# Editing a minibinder against a Tannerella RNA-binding protein

The target is an RNA-binding protein from Tannerella, possibly a single domain of it.

Target sequence: MKRVKAQSIGEILREFFAQNPEIGRRLDEVRVVHAWREVLGPGVSQATREAYVRGATLHVVLDSAVLRSELMMWRDRLVHALNERVGTDVIREIRFR

The site is mostly helical and mixes nonpolar side chains with charged ones. Facing it is an 89-residue minibinder, which serves as the first lead.

Starting binder: SPRRRRAIEEVLEPLAFIRDAAASGRLGPAARRRARRALERARRRVPDHPPLRGLLRRLIRYVDENPDAEVPPELYASPAERARARRRR

A model of the two together, with the target as the first chain:
Amino acid sequence: MKRVKAQSIGEILREFFAQNPEIGRRLDEVRVVHAWREVLGPGVSQATREAYVRGATLHVVLDSAVLRSELMMWRDRLVHALNERVGTDVIREIRFR
Amino acid sequence: SPRRRRAIEEVLEPLAFIRDAAASGRLGPAARRRARRALERARRRVPDHPPLRGLLRRLIRYVDENPDAEVPPELYASPAERARARRRR
Repeated sequence: MKRVKAQSIGEILREFFAQNPEIGRRLDEVRVVHAWREVLGPGVSQATREAYVRGATLHVVLDSAVLRSELMMWRDRLVHALNERVGTDVIREIRFR
Repeated sequence: SPRRRRAIEEVLEPLAFIRDAAASGRLGPAARRRARRALERARRRVPDHPPLRGLLRRLIRYVDENPDAEVPPELYASPAERARARRRR
């Protein structure tokens, strides 16, 4: 059995993103959106109609005005928690709709 | 276009999990077929993005050439399945 270079899928992806930093930035934005749903748990995730990054801002559309009001009080802490989980300062603020 | 942008983001979603995950699993024949189909679906969703198309082609070749290779479940799992897998690690 002939072996091509022994690389894990993780190594292939790391090389790719190192060579394509603009795609890596877009990947980090996707990671912030994933982190939002994980950090806040299934209740908030279900209430999140839409989440996306634009201009260093995480935009979140919530189905619940009560939840939106509660999470607004945590905006600064959420920014730090999300960036820390991703490992890069991707967002500077969160805007709720 | 908004549809093209969403298609690119949908391709990046499973890759984000794989980049972060140290998770491993054994690749059986059924899991390999699922992984290959997921990569082919992703490739069709990004027709005019040469770097991502190249990456996806390279990953499909990797799966085909490495019958015992570990393929992270994130490549073929649904969002619900991926969430469950992350809790188990």

Every structure and binding effect described here is calculated, with nothing measured.

## Round 1

What do F17R, in the binder's first helix, and the loop edit A77G do?

Prediction: The modelled interface improves, and both edits are kept. Phe17 rests against target His34, whereas Arg17 has no stable partner, nor does position 77 in either form. Binder Arg19 and Tyr62 newly reach target Leu13 and Ser8, respectively, but neither edit can be credited alone.

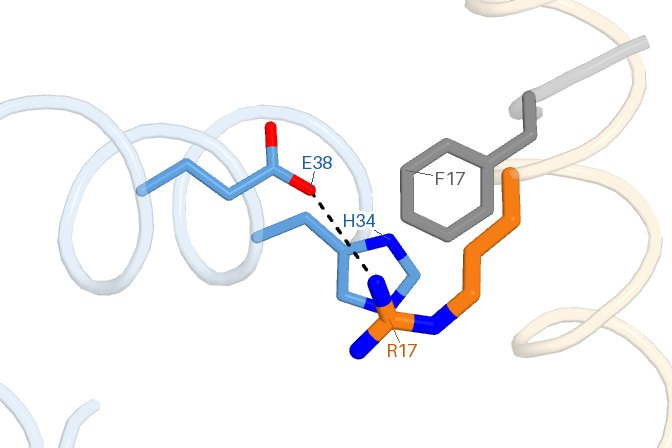
F17R, with the old side chain gray, the new one orange, and target His34 and Glu38 blue. The close-ups each come from a single predicted structure, whose polar contacts are dashed; the discussion ignores those that don't recur across predictions.

## Round 2

How does L52V, in the third helix, fare?

Prediction: Computed binding goes down, so the current lead stands. Leu52 only grazes target Phe16, yet with valine the binder cannot be placed reliably. The shorter, beta-branched residue may support the helix or its packing less well.

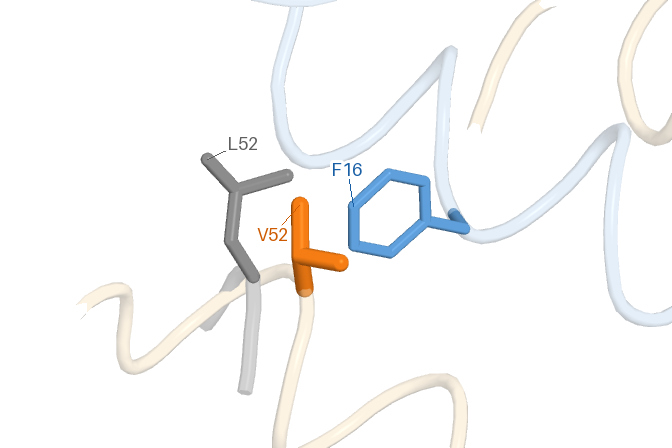
L52V beside target Phe16.

## Round 3

What follows from L55M and R58S in the same helix?

Prediction: The modelled interface deteriorates sharply, and the pair is dropped. Leu55 lies against target Leu13 and Phe16. Arg58 hydrogen-bonds to target Gln7, leans on Ile12 and forms a salt bridge with Glu15. The variant has no dependable placement, plausibly because serine lacks arginine's reach and charge, though methionine may contribute.

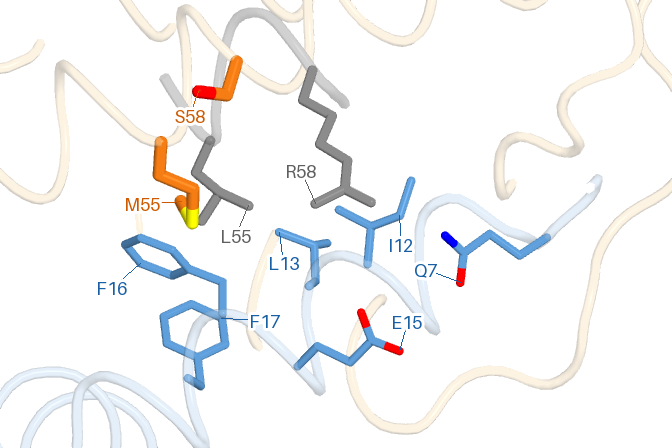
L55M and R58S with target Gln7, Ile12, Leu13, Glu15 and Phe16.

## Round 4

Do the loop edits V71P and S78T matter?

Prediction: Computed binding goes up, and both join the current lead. Neither position holds a steady target contact before or after, so direct contacts leave the gain unexplained. Proline may stiffen the loop; elsewhere, binder Glu13 now meets target Val30.

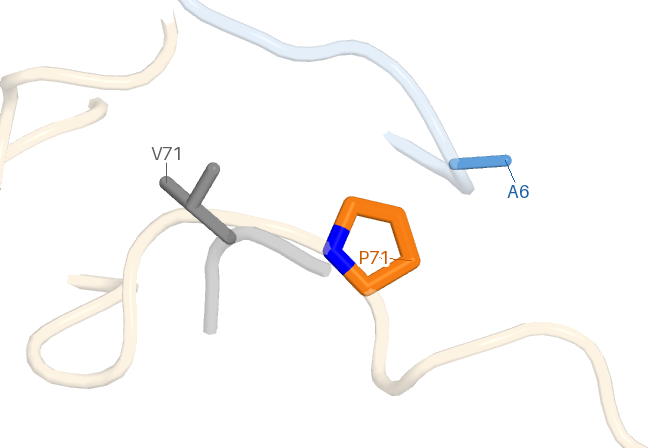
V71P near target Ala6, with the old binder overlaid on the new pose.

## Round 5

What about R5Y in the first helix with Y62H in the third?

Prediction: The modelled interface deteriorates, and neither is kept. Arg5 sits near the like charges of target Arg26 and Arg54, while Tyr5 brushes target Tyr52 and Val53. His62 preserves tyrosine's hydrogen bond to the target's Gln7 backbone but stops packing against Gln7 and Ile9, which may outweigh any relief from repulsion.

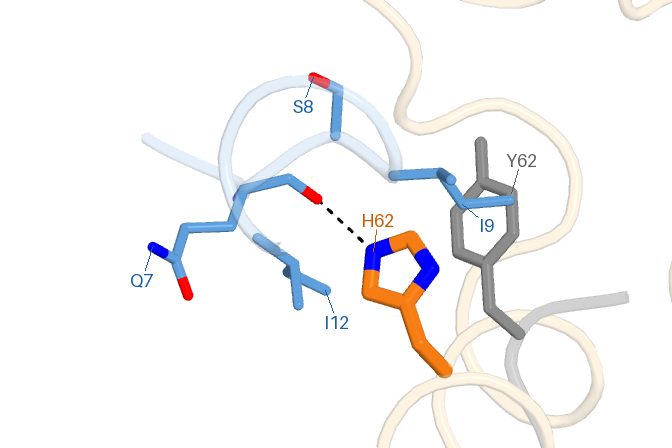
Y62H with target Gln7, Ser8, Ile9 and Ile12.

## Round 6

How does R19K, in the first helix, compare?

Prediction: Computed binding holds about level, and arginine stays. Lys19 adds contact with target Leu27 but, like arginine, puts a positive charge beside target Arg31.

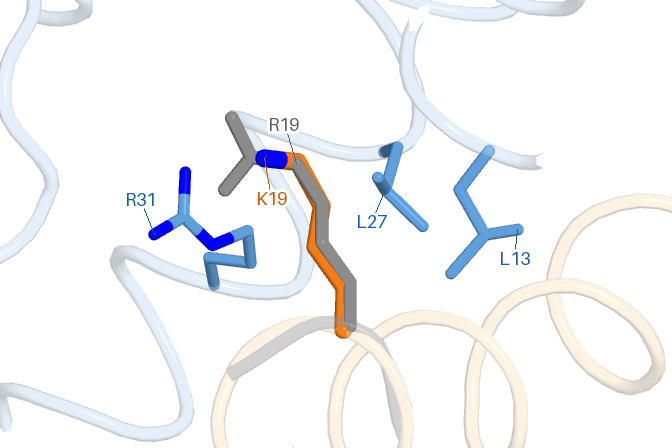
R19K with target Leu13, Leu27 and Arg31.

## Round 7

What does R19Y do at that position?

Prediction: The modelled interface improves, and tyrosine enters the current lead. The like-charge pairing with target Arg31 disappears, and Tyr19 settles against target Leu13, Arg14 and Arg31. A neutral ring probably suits the leucine and the arginines' hydrocarbon stems.

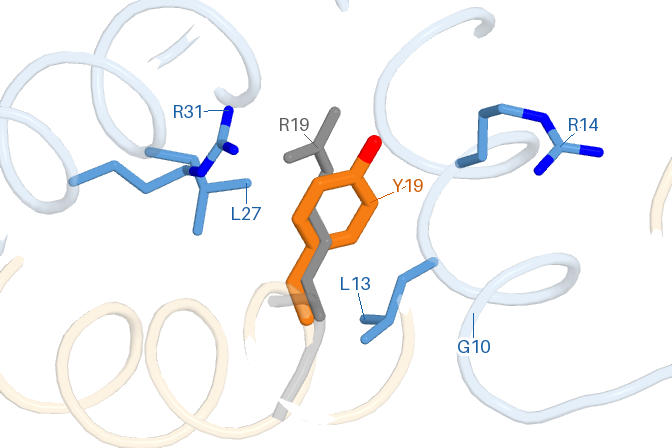
R19Y with target Leu13, Arg14, Leu27 and Arg31.

## Round 8

What comes of the loop edit H49D with L52A in the third helix?

Prediction: Computed binding goes down steeply, and both are discarded. His49 and Leu52 cover target Ile23 and Phe16, respectively, while the variant finds no reliable arrangement. A carboxylate and a small methyl group seem poor replacements on this nonpolar patch.

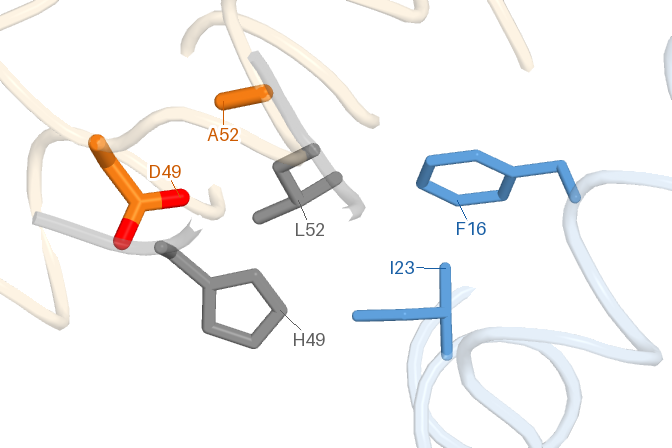
L52A and H49D with target Phe16 and Ile23.

## Round 9

How does the first helix take R5D and L12W?

Prediction: The modelled interface deteriorates greatly, leaving the current lead in place. Asp5 removes a like charge near target Arg26 but gains no steady partner. Leu12 nestles among target Phe17, Ile23, Arg26 and Leu27; tryptophan loses Phe17 and Leu27 and picks up Val30. Binder Leu52 also leaves target Phe16, suggesting that the bulky ring shifts the fit.

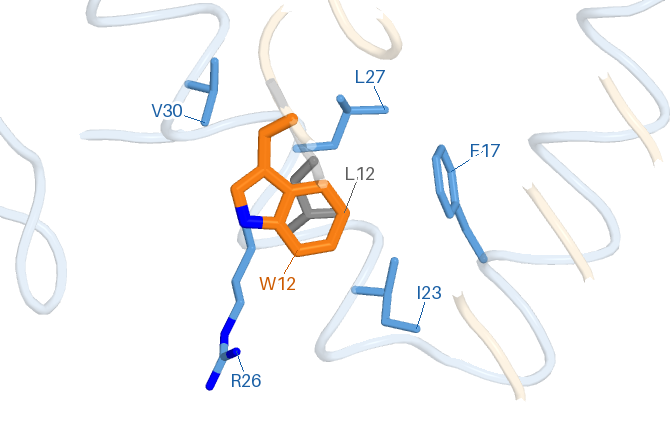
L12W with target Phe17, Ile23, Arg26, Leu27 and Val30.

## Round 10

What happens with R5E and E9Q, also in the first helix?

Prediction: Computed binding goes up, and both carry forward. Glu5 turns the like-charge encounter with target Arg26 into a salt bridge. Gln9 lightly touches target Arg26 and Val30, where glutamate had no lasting contact. Charge pairing may help, but other contacts shift too: binder Ile8 gains target Arg26, while binder Leu12 loses its nonpolar partners.

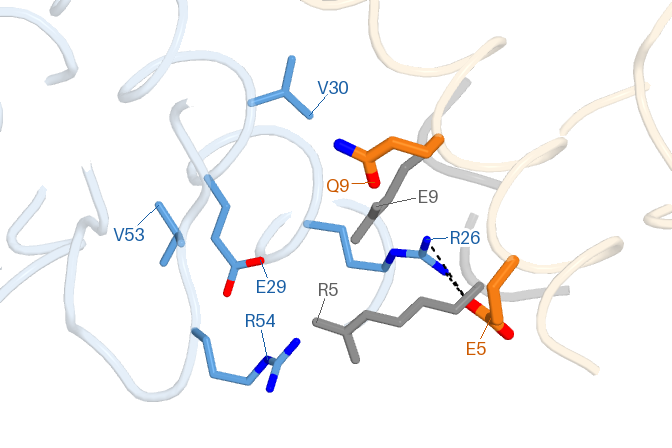
R5E and E9Q with target Arg26, Glu29, Val30 and Arg54.

## Round 11

Where do the first-helix edits A16S and Y19W lead?

Prediction: The modelled interface deteriorates markedly, and the pair is set aside. Unlike alanine, Ser16 hydrogen-bonds to target His34 but misses target Leu27. Trp19 trades tyrosine's contacts with target Phe17 and Leu27 for Gly10 and Arg14. Lost nonpolar packing at either position could be responsible.

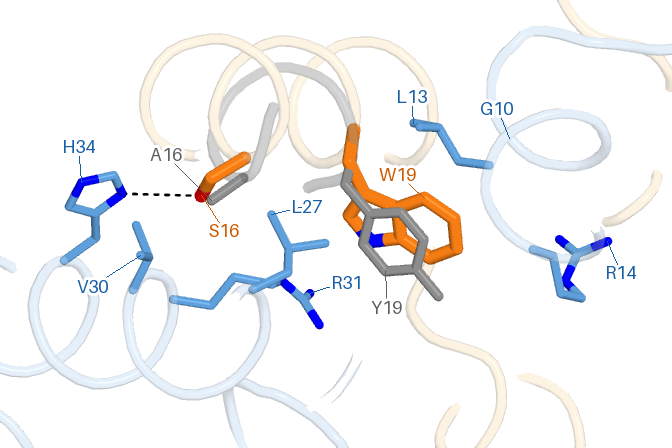
Y19W and A16S with target Gly10, Arg14, Leu27 and His34.

## Round 12

Do L27I, in a binder loop, and P51K, in the third helix, make a difference?

Prediction: Computed binding scarcely moves, and neither is adopted. Isoleucine retains leucine's contact with target Ile9. Lys51 keeps proline's contact with target Phe16, adding Ile23 and a hydrogen bond to Asn20. Binder Arg84 loses a hydrogen bond to the target's Glu84 backbone, perhaps offsetting this.

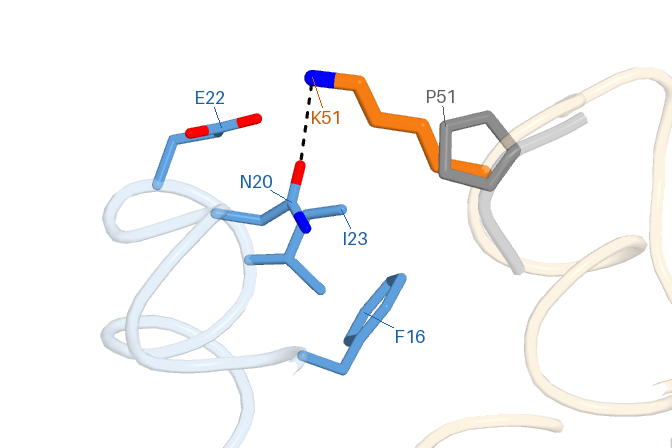
P51K with target Phe16, Asn20, Glu22 and Ile23.

## Round 13

What is the effect of L27A with R32L in the second helix?

Prediction: The modelled interface deteriorates, so both are dropped. Binder Leu27 rests on target Ile9 and binder Arg32 skims it, but neither replacement holds on. Binder Tyr62 also loses target Gln7, suggesting that this end of the site loosens.

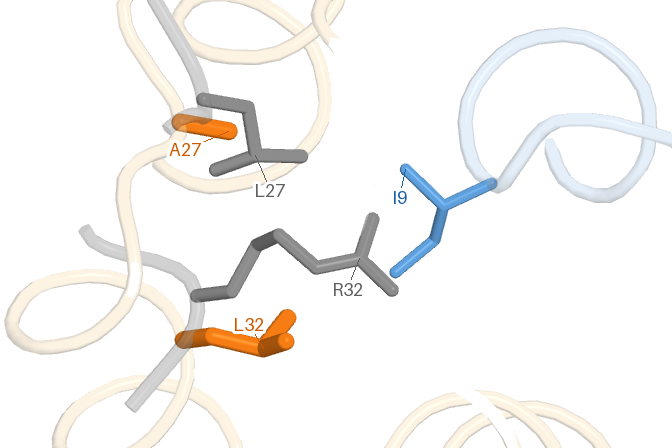
L27A and R32L with target Ile9.

## Round 14

How do the loop edits E70N and Y76F turn out?

Prediction: Computed binding goes down, and the current lead is unchanged. Phe76 lies against target Gly10, Glu11 and Arg14, where tyrosine only brushed Arg14. However, Asn70 lacks Glu70's hydrogen bond to the target's Ile9 backbone, which may matter more.

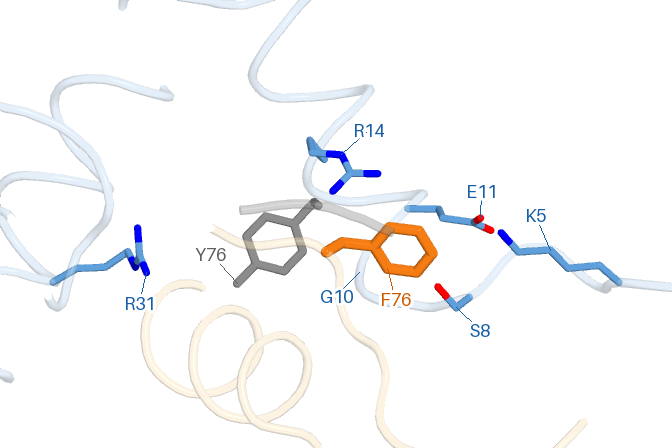
Y76F with target Gly10, Glu11 and Arg14.

## Round 15

What if E5R restores arginine alongside the loop edit L75P?

Prediction: Computed binding is much the same, and neither is retained. The salt bridge to target Arg26 gives way to a backbone hydrogen bond, and Pro75 loses leucine's faint contact with target Glu11. That salt bridge therefore looks dispensable.

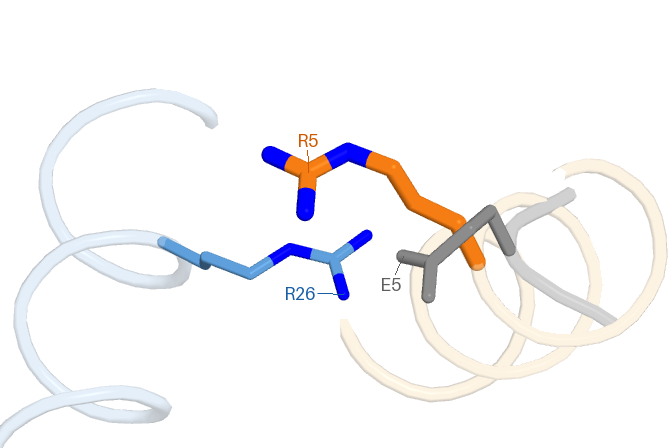
E5R beside target Arg26.

## Round 16

Does the loop edit P72V change anything?

Prediction: The modelled interface fares about equally, and proline stays. Neither residue steadily touches the target, which fits the lack of effect.

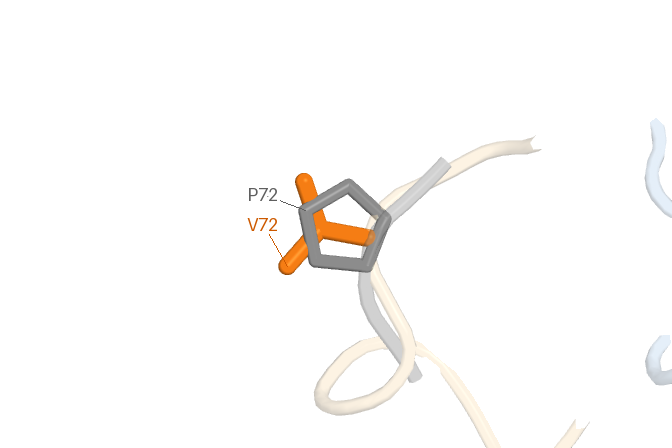
P72V, with no target residue near enough to draw.

## Round 17

What results from I18D in the first helix with the loop edit E70H?

Prediction: Computed binding goes far down, and both are rejected. Ile18 lightly meets target Ile9 and Leu13, and Glu70 hydrogen-bonds to that Ile9's backbone; the variant's placement is uncertain. A charge beside nonpolar residues, removal of the glutamate, or both may be the cause.

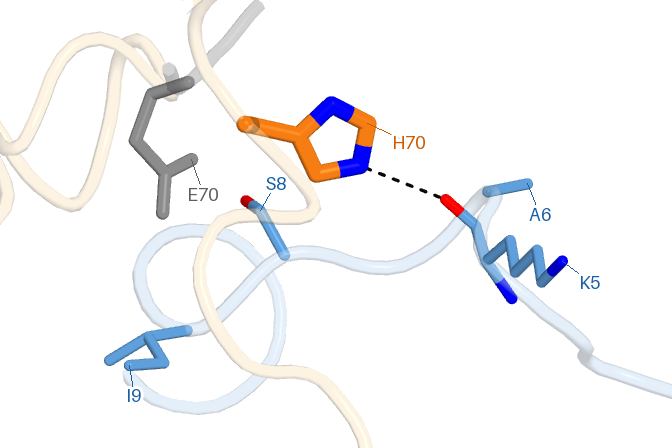
E70H with target Lys5, Ala6, Ser8 and Ile9.

## What does this target want from a binder?

The best design comes from round 10 and carries R5E, E9Q, F17R, R19Y, V71P, A77G and S78T. Its interface is confidently modelled, with predicted binding far better than at the start.

Final binder: SPRRERAIQEVLEPLARIYDAAASGRLGPAARRRARRALERARRRVPDHPPLRGLLRRLIRYVDENPDAEPPPELYGTPAERARARRRR

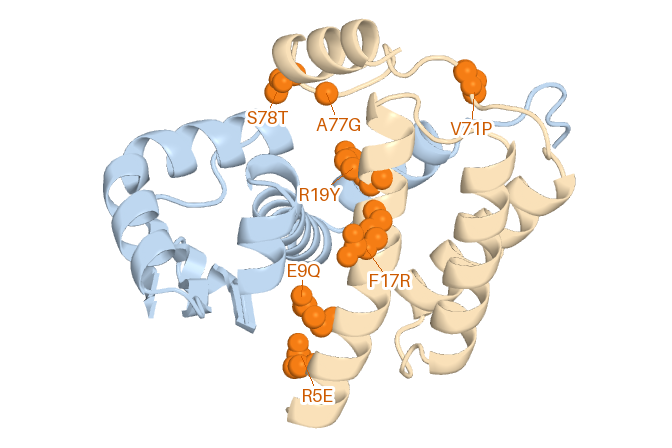
The final complex, with the target pale blue, the binder pale orange and side chains changed from the start as orange spheres.

The predictions favor nonpolar cover for target Ile9, Ile12, Leu13, Phe16 and Ile23, supplied by binder Leu27, Leu52, Leu55, Leu59 and Tyr62. In the binder's first helix, they favor small Ala16, medium-sized Leu12 and Ile18, and neutral, aromatic Tyr19, the only gain isolated to one edit.

Polar anchors border this core. Binder Arg58 pairs with target Glu15, binder Asp20 and Glu81 pair with target Arg31, and binder Tyr62 and Glu70 hydrogen-bond to the target backbone. The charge at binder position 5 appears less decisive.

The predictions argue against shortening binder Leu52. Less certainly, because the edits came in pairs, they also disfavor tryptophan at binder positions 12 or 19, aspartate at 18 or 49, alanine at 27, and replacing Arg58, Tyr62 or Glu70.